Engineer: This antibody Fv covers a charged patch of helix and adjoining loops on a DUF3253 domain-containing protein from Pyrenophora.

Target: MFLSNYFALPRRLGALASGDWLYAMALDDAQREVILRHADRLLSTRAWPKTICPSEIARALSRQELETLDASEWRDTMDAIRELVWEKRAAGEVEVMQKGQLVEAESLEHVRGPIRVRNIKK

Starting design: VH: EVQLEQSGAELMKPGASVKISCKATGYIFINLFIEWIKQRPGHSLEWIGEIYLIRRIAYYNEKVKGKVTFTADASSNTAYMQLSSLTSEDSAVYYCARYGDGGSYWGQGTTLTVSS VL: DIELTQSPATLSVTPGDSVSLSCRASQSVNSNLHWYQQKSHESPRLLIKYASQSISGIPSRFSGSGSGTDFTLSINSVETEDFGVYFCQQTRDYPFTFGGGTKLDIK

Predicted complex (target, then binder):
């Protein structure tokens, strides 16, 4: 990714056209680990074929973890969580669904409304 | 269903090291966490820590820092716990466990006896 | 560390009695509190997850209630197979601590 050499730590500011994906990519390793740990635990403990909502990941965050993420409350983390879920989909780890159907969009920006997530059954 | 099978009982001398295994069989997702729990005779359960099996990322109780090391072999779905510099305080039954939506799954336990 | 205090330490009952076991947390664990039964020489068995959620294969006489810091495991009409030690565990924050246990004995 050519832009990786030019990334600065992102700011949580307004409607930057590329802000959503820059925000997710600018999370440091510790911030990513916090989110991924909660995501992976929920996904591994949810009995297949049941799904989770990304908000379940956000609501699992402790106050200390929210501080690590520079978030005032769990809702502030939802954009970052959605981006990381999409990364897991692209890596072939999870599938993303809406209303019981697999989402076929190639990018998150074209997905409207709530999503559901589950592990891929291998 | 997931089943956890642990290695057998160990009789060890003080100062030695031991490695206990926990093999997961059945339905295994790539993001499996394995919990490790200690129980001394007549005592409660003590959470030692957990390992994210595939990524080999370990989380430890601070009380066991420097005593315990978790490792894993993702190809065999086996987690390992190594205890070093053994003392009589390490004599216990050690369990591996997994949590799940339909319940928790526990290995049969591995009895470790440390005596001079 | 979040400390879990179970009471009573031992409870002696006659089969058919209904009992309640207490688990109190030193700080809120929301509903991330689970109950286990351990019989002599056996691995623990999960009875209740997330304070009050049932587990397939566990008799309906076991139920859980509470949130935050005060939790209760109830056994309606104790049977002889229920004697053993009961533990609570929180999974809100590391380390995932256990309570000291309540031993359920036959009177």
């Amino acid at each position: 990714m050519f832009l990786s050499n030019y990334f600065a730590l992102p700011r949580r500011l307004g409607a930057l056209a590329s802000g959503d994906w820059l925000y997710a990519m600018a999370l440091d390793d510790a911030q990513r680990e916090v989110i991924l740990r909660h995501a992976d635990r929920l996904l591994s403990t949810r009995a297949w074929p049941k799904t989770i909502c990304p908000s379940e990941i956000a609501r699992a965050l402790s106050r200390q973890e929210l501080e690590t993420l520079d978030a005032s409350e769990w809702r502030d983390t939802m954009d970052a969580i959605r981006e990381l879920v999409w990364e897991k989909r692209a890596a072939g780890e999870v599938e993303v669904m809406q209303k019981g159907q697999l989402v076929e969009a190639e990018s998150l920006e074209h997905v409207r409304g709530p999503i559901r997530v589950r592990n891929i059954k291998k | 269903e997931v089943q956890l099978e642990q290695s057998g009982a160990e009789l060890m001398k003080p100062g030695a090291s031991v490695k206990i295994s926990c093999k997961a069989t059945g339905y295994i997702f790539i993001n499996l966490f394995i919990e490790w729990i200690k129980q001394r005779p007549g005592h409660s359960l003590e959470w030692i820590g957990e390992i994210y099996l595939i990524r080999r990322i370990a989380y430890y109780n601070e009380k066991v820092k420097g005593k315990v090391t978790f490792t894993a072999d993702a190809s065999s779905n086996t987690a390992y716990m190594q205890l070093s510099s053994l003392t009589s305080e390490d004599s216990a039954v050690y369990y591996c466990a997994r949590y799940g939506d339909g319940g928790s799954y526990w290995g049969q336990g591995t009895t470790l006896t440390v005596s001079s | 560390d979040i400390e879990l205090t179970q009471s009573p330490a031992t409870l002696s009952v006659t089969p058919g009695d209904s009992v309640s076991l207490s688990c109190r947390a030193s700080q809120s664990v929301n509903s991330n509190l689970h109950w286990y039964q351990q019989k002599s020489h056996e691995s623990p068995r999960l009875l209740i997850k997330y304070a009050s959620q049932s587990i397939s294969g566990i008799p309906s006489r076991f139920s859980g209630s509470g949130s935050g810091t005060d939790f209760t495991l109830s056994i309606n009409s104790v049977e002889t197979e229920d004697f053993g030690v009961y533990f609570c565990q929180q999974t809100r924050d590391y380390p995932f601590t256990f309570g000291g246990g309540t031993k359920l004995d036959i009177k």

Analyst: The structures and binding effects are all predictions and may be mistaken. Numbering runs sequentially along each chain, with no antibody scheme.

Engineer: Heavy-chain Arg55 in CDR-H2 sits near the like-charged target Lys88, and light-chain Asp93 in CDR-L3 grazes target Ser62. So if I introduce Arg55Leu and Asp93Gln, does binding go down?

Analyst: Yes, it is predicted to drop, so neither stays. The variant has no reliable pose, leaving the cause unclear.

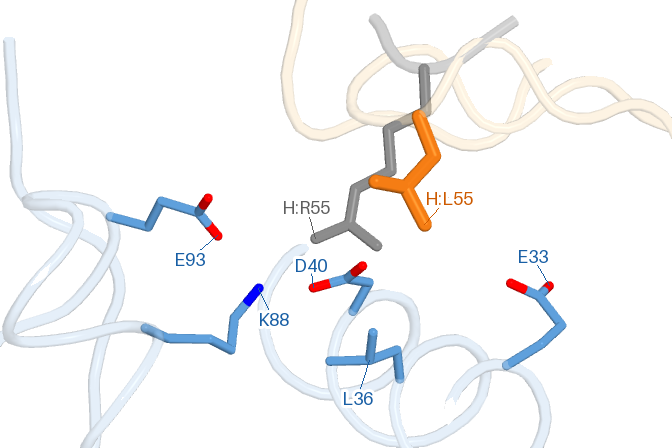
Heavy-chain Arg55Leu overlaid on the parent pose near target Asp40 and Lys88, with the old side chain gray, the new orange and target residues blue. Each close-up shows one of several predicted models, with close polar atoms joined by dashes; the text goes by what most predictions agree on, which may be fewer bonds.

Engineer: Heavy-chain Leu32 in CDR-H1 makes no lasting contact. What is the expected outcome of Leu32Asn?

Analyst: Probably improved binding, and this becomes the parent sequence. Asn32 only brushes target Ser44, but an amide may suit that polar neighbour better than leucine does.

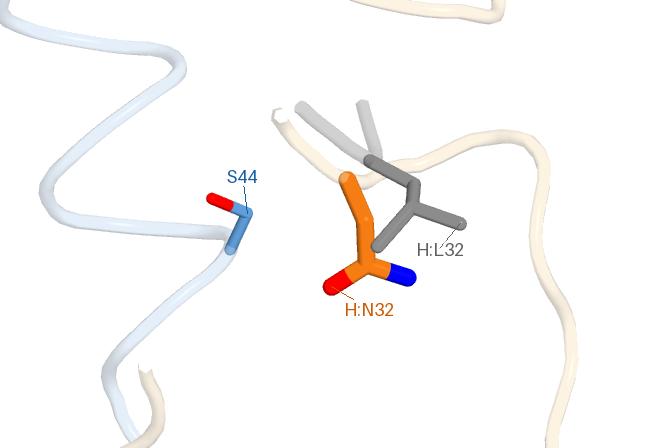
Heavy-chain Leu32Asn beside target Ser44.

Engineer: Heavy-chain Tyr52 in CDR-H2 rests against target Asp40, and light-chain Phe96 in CDR-L3 against target Arg41. What would you expect from Tyr52Asn with Phe96Trp?

Analyst: Expect much stronger binding, probably; both carry forward. Asn52 hydrogen-bonds to Asp40, while Trp96 still lies against Arg41. Heavy-chain Asn31 and the Asn32 backbone also gain hydrogen bonds to target Ser44. A compact donor for the carboxylate and a broader ring for the arginine could both help, though their shares cannot be separated.

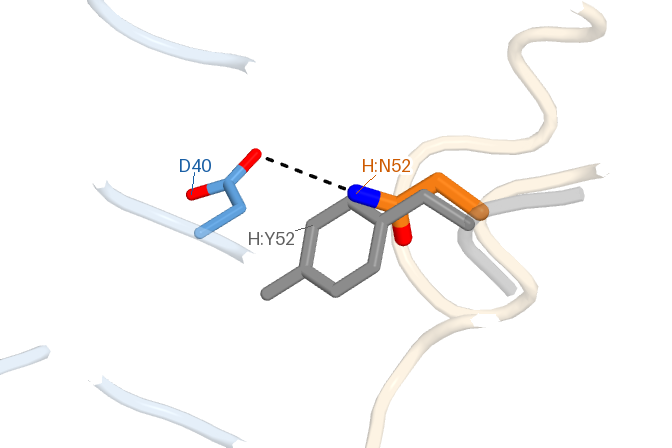
Heavy-chain Tyr52Asn beside target Asp40.

Engineer: Heavy-chain Gly100 in CDR-H3 grazes target Thr45. Light-chain Tyr94 leans on target Arg37 and hydrogen-bonds to Arg41. If I introduce Gly100Ala and Tyr94Leu, does binding go down?

Analyst: Yes, predicted binding drops, and the parent sequence stands. Ala100 still grazes Thr45 and Leu94 keeps the Arg37 contact, but the hydrogen bond to Arg41 disappears, as do the new ones to Ser44. Losing the tyrosine hydroxyl may contribute.

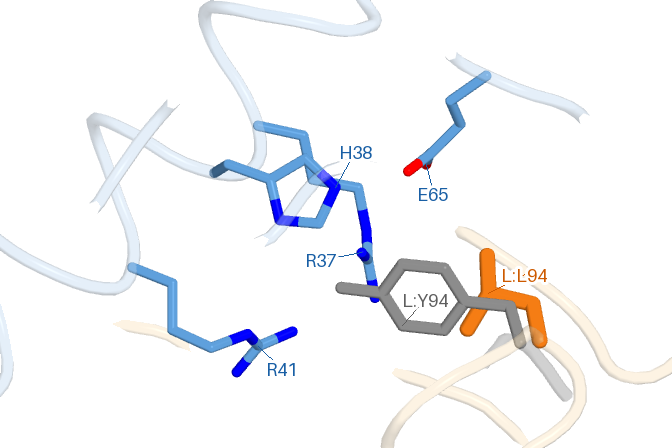
Light-chain Tyr94Leu among target Arg37, His38, Arg41 and Glu65.

Engineer: Heavy-chain Tyr59 in CDR-H2 hydrogen-bonds to target Glu33 and lies along Arg37. Heavy-chain Asp101 touches target Ala47 and forms a salt bridge with Lys50. What is the expected outcome of Tyr59Leu with Asp101Leu?

Analyst: Probably greatly diminished binding, so both are discarded. No dependable pose emerges. Leucine can make neither polar interaction, and either loss could matter.

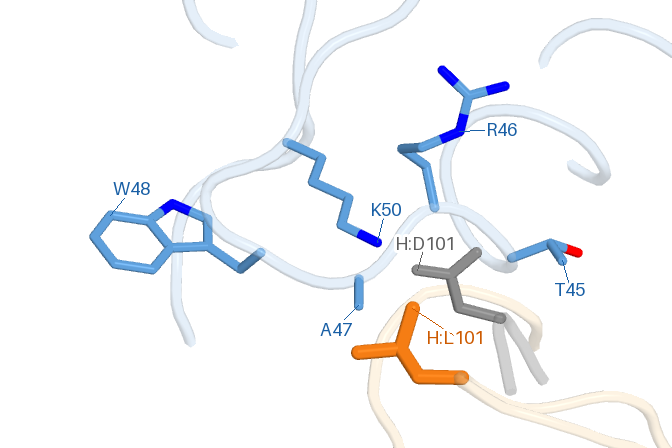
Heavy-chain Asp101Leu overlaid on the parent pose near target Ala47 and Lys50.

Engineer: Heavy-chain Asn32 contacts target Ser44, and heavy-chain Phe33 lies across target Asp40 and Arg41. What would you expect from Asn32Ser with Phe33Tyr?

Analyst: Expect much weaker binding, likely; neither is kept. The antibody cannot be placed with confidence. The added ring hydroxyl might crowd the helix, but serine could also be responsible.

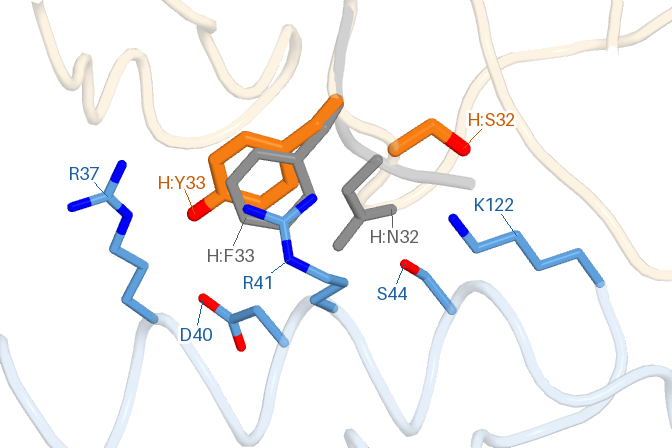
Heavy-chain Asn32Ser and Phe33Tyr overlaid on the parent pose near target Asp40, Arg41 and Ser44.

Engineer: Heavy-chain Gly100 skims target Thr45, while heavy-chain Gly102 has no regular partner. If I introduce Gly100Asn and Gly102Lys, does binding go down?

Analyst: No, it is predicted to go up, and both join the parent sequence. The contacts don't explain why. Asn100 only skims Thr45, Lys102 finds no steady partner, and heavy-chain Asn31 loses a hydrogen bond to target Ser44. Heavy-chain Asp101 also releases target Ala47 and Lys50, suggesting that its salt bridge is dispensable here.

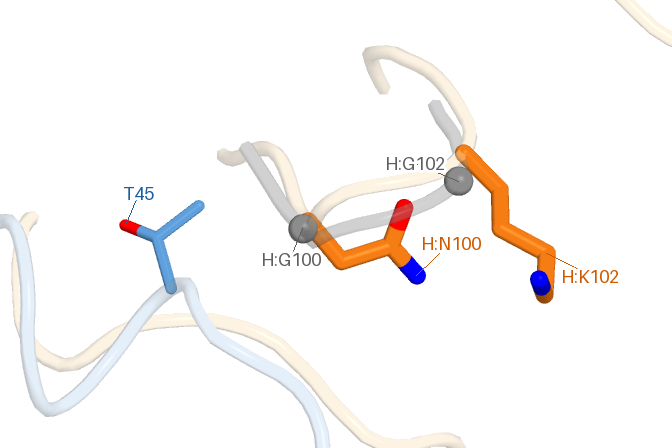
Heavy-chain Gly100Asn and Gly102Lys with target Thr45.

Engineer: What is the expected outcome of heavy-chain Phe33Trp alone, enlarging the ring that covers target Asp40 and Arg41?

Analyst: Probably sharply diminished binding, so phenylalanine stays. The pose becomes uncertain. This single substitution implicates position 33 directly, perhaps because an indole is too bulky against the helix.

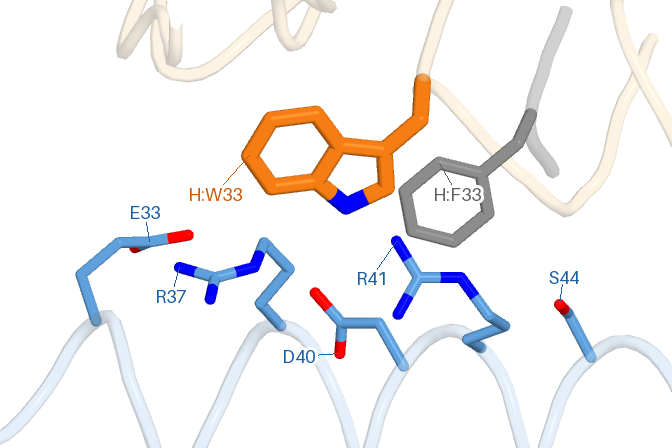
Heavy-chain Phe33Trp near target Arg37, Asp40 and Arg41.

Engineer: Heavy-chain Phe29 in CDR-H1 rests on target loop residues Arg46 and Ala47, with Phe33 still against the helix. What would you expect from Phe29Tyr with Phe33Tyr?

Analyst: Expect far weaker binding, likely, leaving the parent sequence unchanged. There is no trustworthy pose. Both variants containing Tyr33 fare badly, hinting that its hydroxyl fits poorly, though neither isolates it.

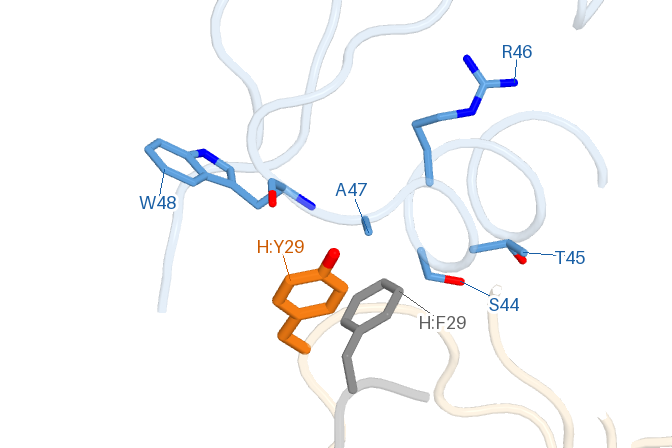
Heavy-chain Phe29Tyr overlaid on the parent pose near target Arg46 and Ala47.

Engineer: Heavy-chain Arg55 now forms salt bridges with target Glu33 and Asp40 and touches Leu36. If I introduce Arg55Met with heavy-chain Phe33Ala, removing the ring over Asp40 and Arg41, does binding go down?

Analyst: Yes, predicted binding drops steeply, and neither stays. No clear pose remains. Alanine may leave a cavity, and neutral methionine cannot form salt bridges.

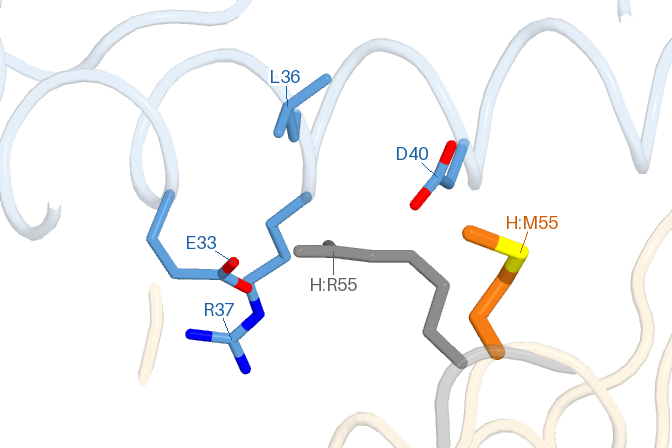
Heavy-chain Arg55Met overlaid on the parent pose near target Glu33, Leu36 and Asp40.

Engineer: Heavy-chain Asn31 touches target Ser44 and hydrogen-bonds to Thr45, while heavy-chain Asn52 hydrogen-bonds to target Asp40. What is the expected outcome of Asn31Phe with Asn52Glu?

Analyst: Probably severely diminished binding, so both asparagines remain. The placement is unreliable. Phenylalanine lacks a hydrogen-bonding side chain, and glutamate would plausibly repel Asp40.

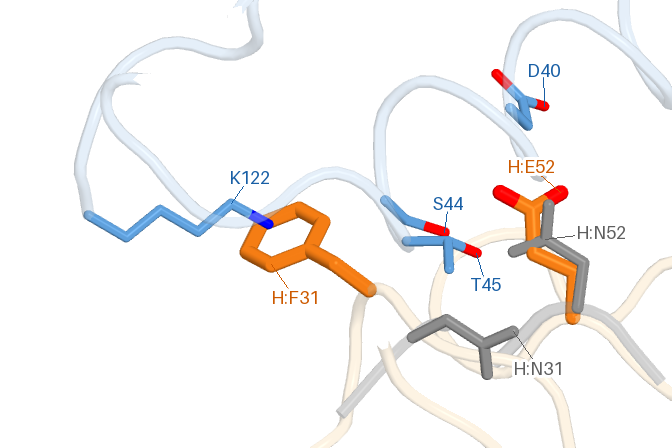
Heavy-chain Asn31Phe and Asn52Glu overlaid on the parent pose near target Asp40, Ser44 and Thr45.

Engineer: Heavy-chain Phe29 covers target Arg46 and Ala47, and heavy-chain Tyr59 engages target Glu33 and Arg37. What would you expect from Phe29Leu with Tyr59Gln?

Analyst: Expect much weaker binding, likely; the variant is set aside. Leu29 loses the loop, and Gln59 keeps Arg37 but loses Glu33. Heavy-chain Asn31 and Asn32 give up hydrogen bonds to target Thr45 and Ser44, while other residues gain contacts with Glu33 and Arg37. That suggests a shifted grip, looser at the loop end.

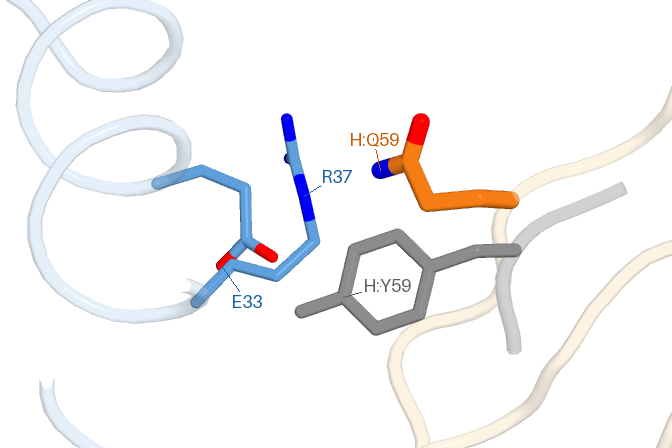
Heavy-chain Tyr59Gln beside target Glu33 and Arg37.

Engineer: Take heavy-chain Phe29 on that loop and heavy-chain Arg55, paired with target Glu33 and Asp40. If I introduce Phe29Arg and Arg55Glu, does binding go down?

Analyst: Yes, it is predicted to fall sharply, so neither carries forward. No convincing pose appears. Both substitutions could bring like charges together: Arg29 with target Arg46, and Glu55 with the two acids.

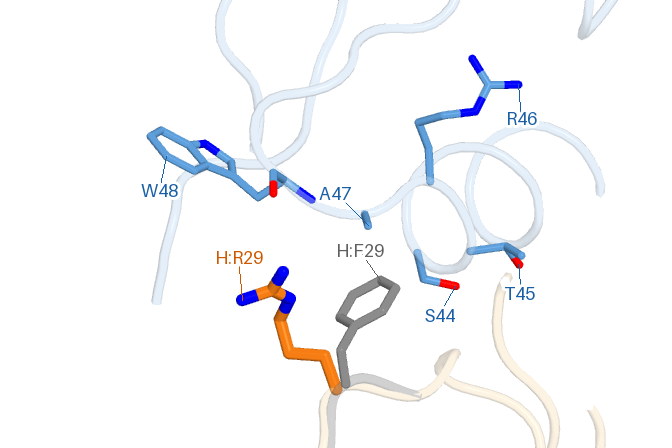
Heavy-chain Phe29Arg overlaid on the parent pose near target Arg46 and Ala47.

Engineer: And the expected outcome of heavy-chain Phe29Arg with Tyr59Glu, replacing the ring on the target loop and the ring beside target Glu33 and Arg37?

Analyst: Probably greatly diminished binding, and the parent sequence holds. The pose is again unresolved. Arg29 may repel target Arg46, Glu59 may repel Glu33, and both sacrifice aromatic surface.

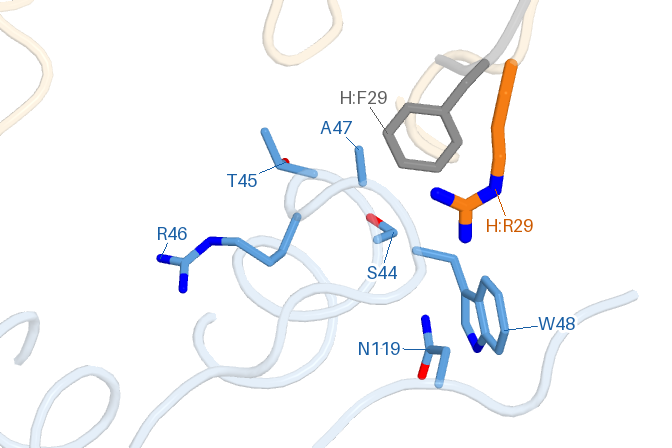
Heavy-chain Phe29Arg overlaid on the parent pose near target Arg46, Trp48 and Asn119.

Engineer: Which design comes out best overall?

Analyst: The one with heavy-chain Leu32Asn, Tyr52Asn, Gly100Asn and Gly102Lys, plus light-chain Phe96Trp. It is predicted to bind far better than the start, with a confidently modelled interface.

Final design: VH: EVQLEQSGAELMKPGASVKISCKATGYIFINNFIEWIKQRPGHSLEWIGEINLIRRIAYYNEKVKGKVTFTADASSNTAYMQLSSLTSEDSAVYYCARYNDKGSYWGQGTTLTVSS VL: DIELTQSPATLSVTPGDSVSLSCRASQSVNSNLHWYQQKSHESPRLLIKYASQSISGIPSRFSGSGSGTDFTLSINSVETEDFGVYFCQQTRDYPWTFGGGTKLDIK

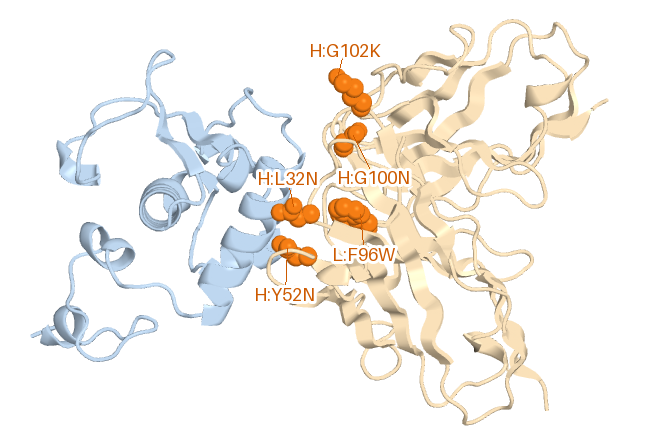
The final complex, with the target pale blue, the binder pale orange and side chains that differ from the start as orange spheres.

Engineer: What does this target want from a binder?

Analyst: The predictions favor rings and acids around its helical arginines. Target Arg41 meets heavy-chain Phe33 and Tyr99 and light-chain Tyr94 and Trp96, and forms salt bridges with heavy-chain Glu35 and Glu50, the latter also reaching target Arg37.

For target Glu33 and Asp40, they favor hydrogen-bond donors and positive charge, supplied by heavy-chain Asn52, Arg55 and Tyr59. Small amides at heavy-chain 31 and 32 suit target Ser44 and Thr45, heavy-chain Phe29 covers the adjoining loop, and light-chain Arg92 hydrogen-bonds to the target backbone at Ala60 and Leu61. Heavy-chain Asn100 and Lys102 are favored together, for unclear reasons.

The clearest thing to avoid is tryptophan at heavy-chain 33. Paired substitutions also argue, less directly, against other replacements there, removing the rings at heavy-chain 29 and 59 or light-chain 94, and facing the target's charges with like charges.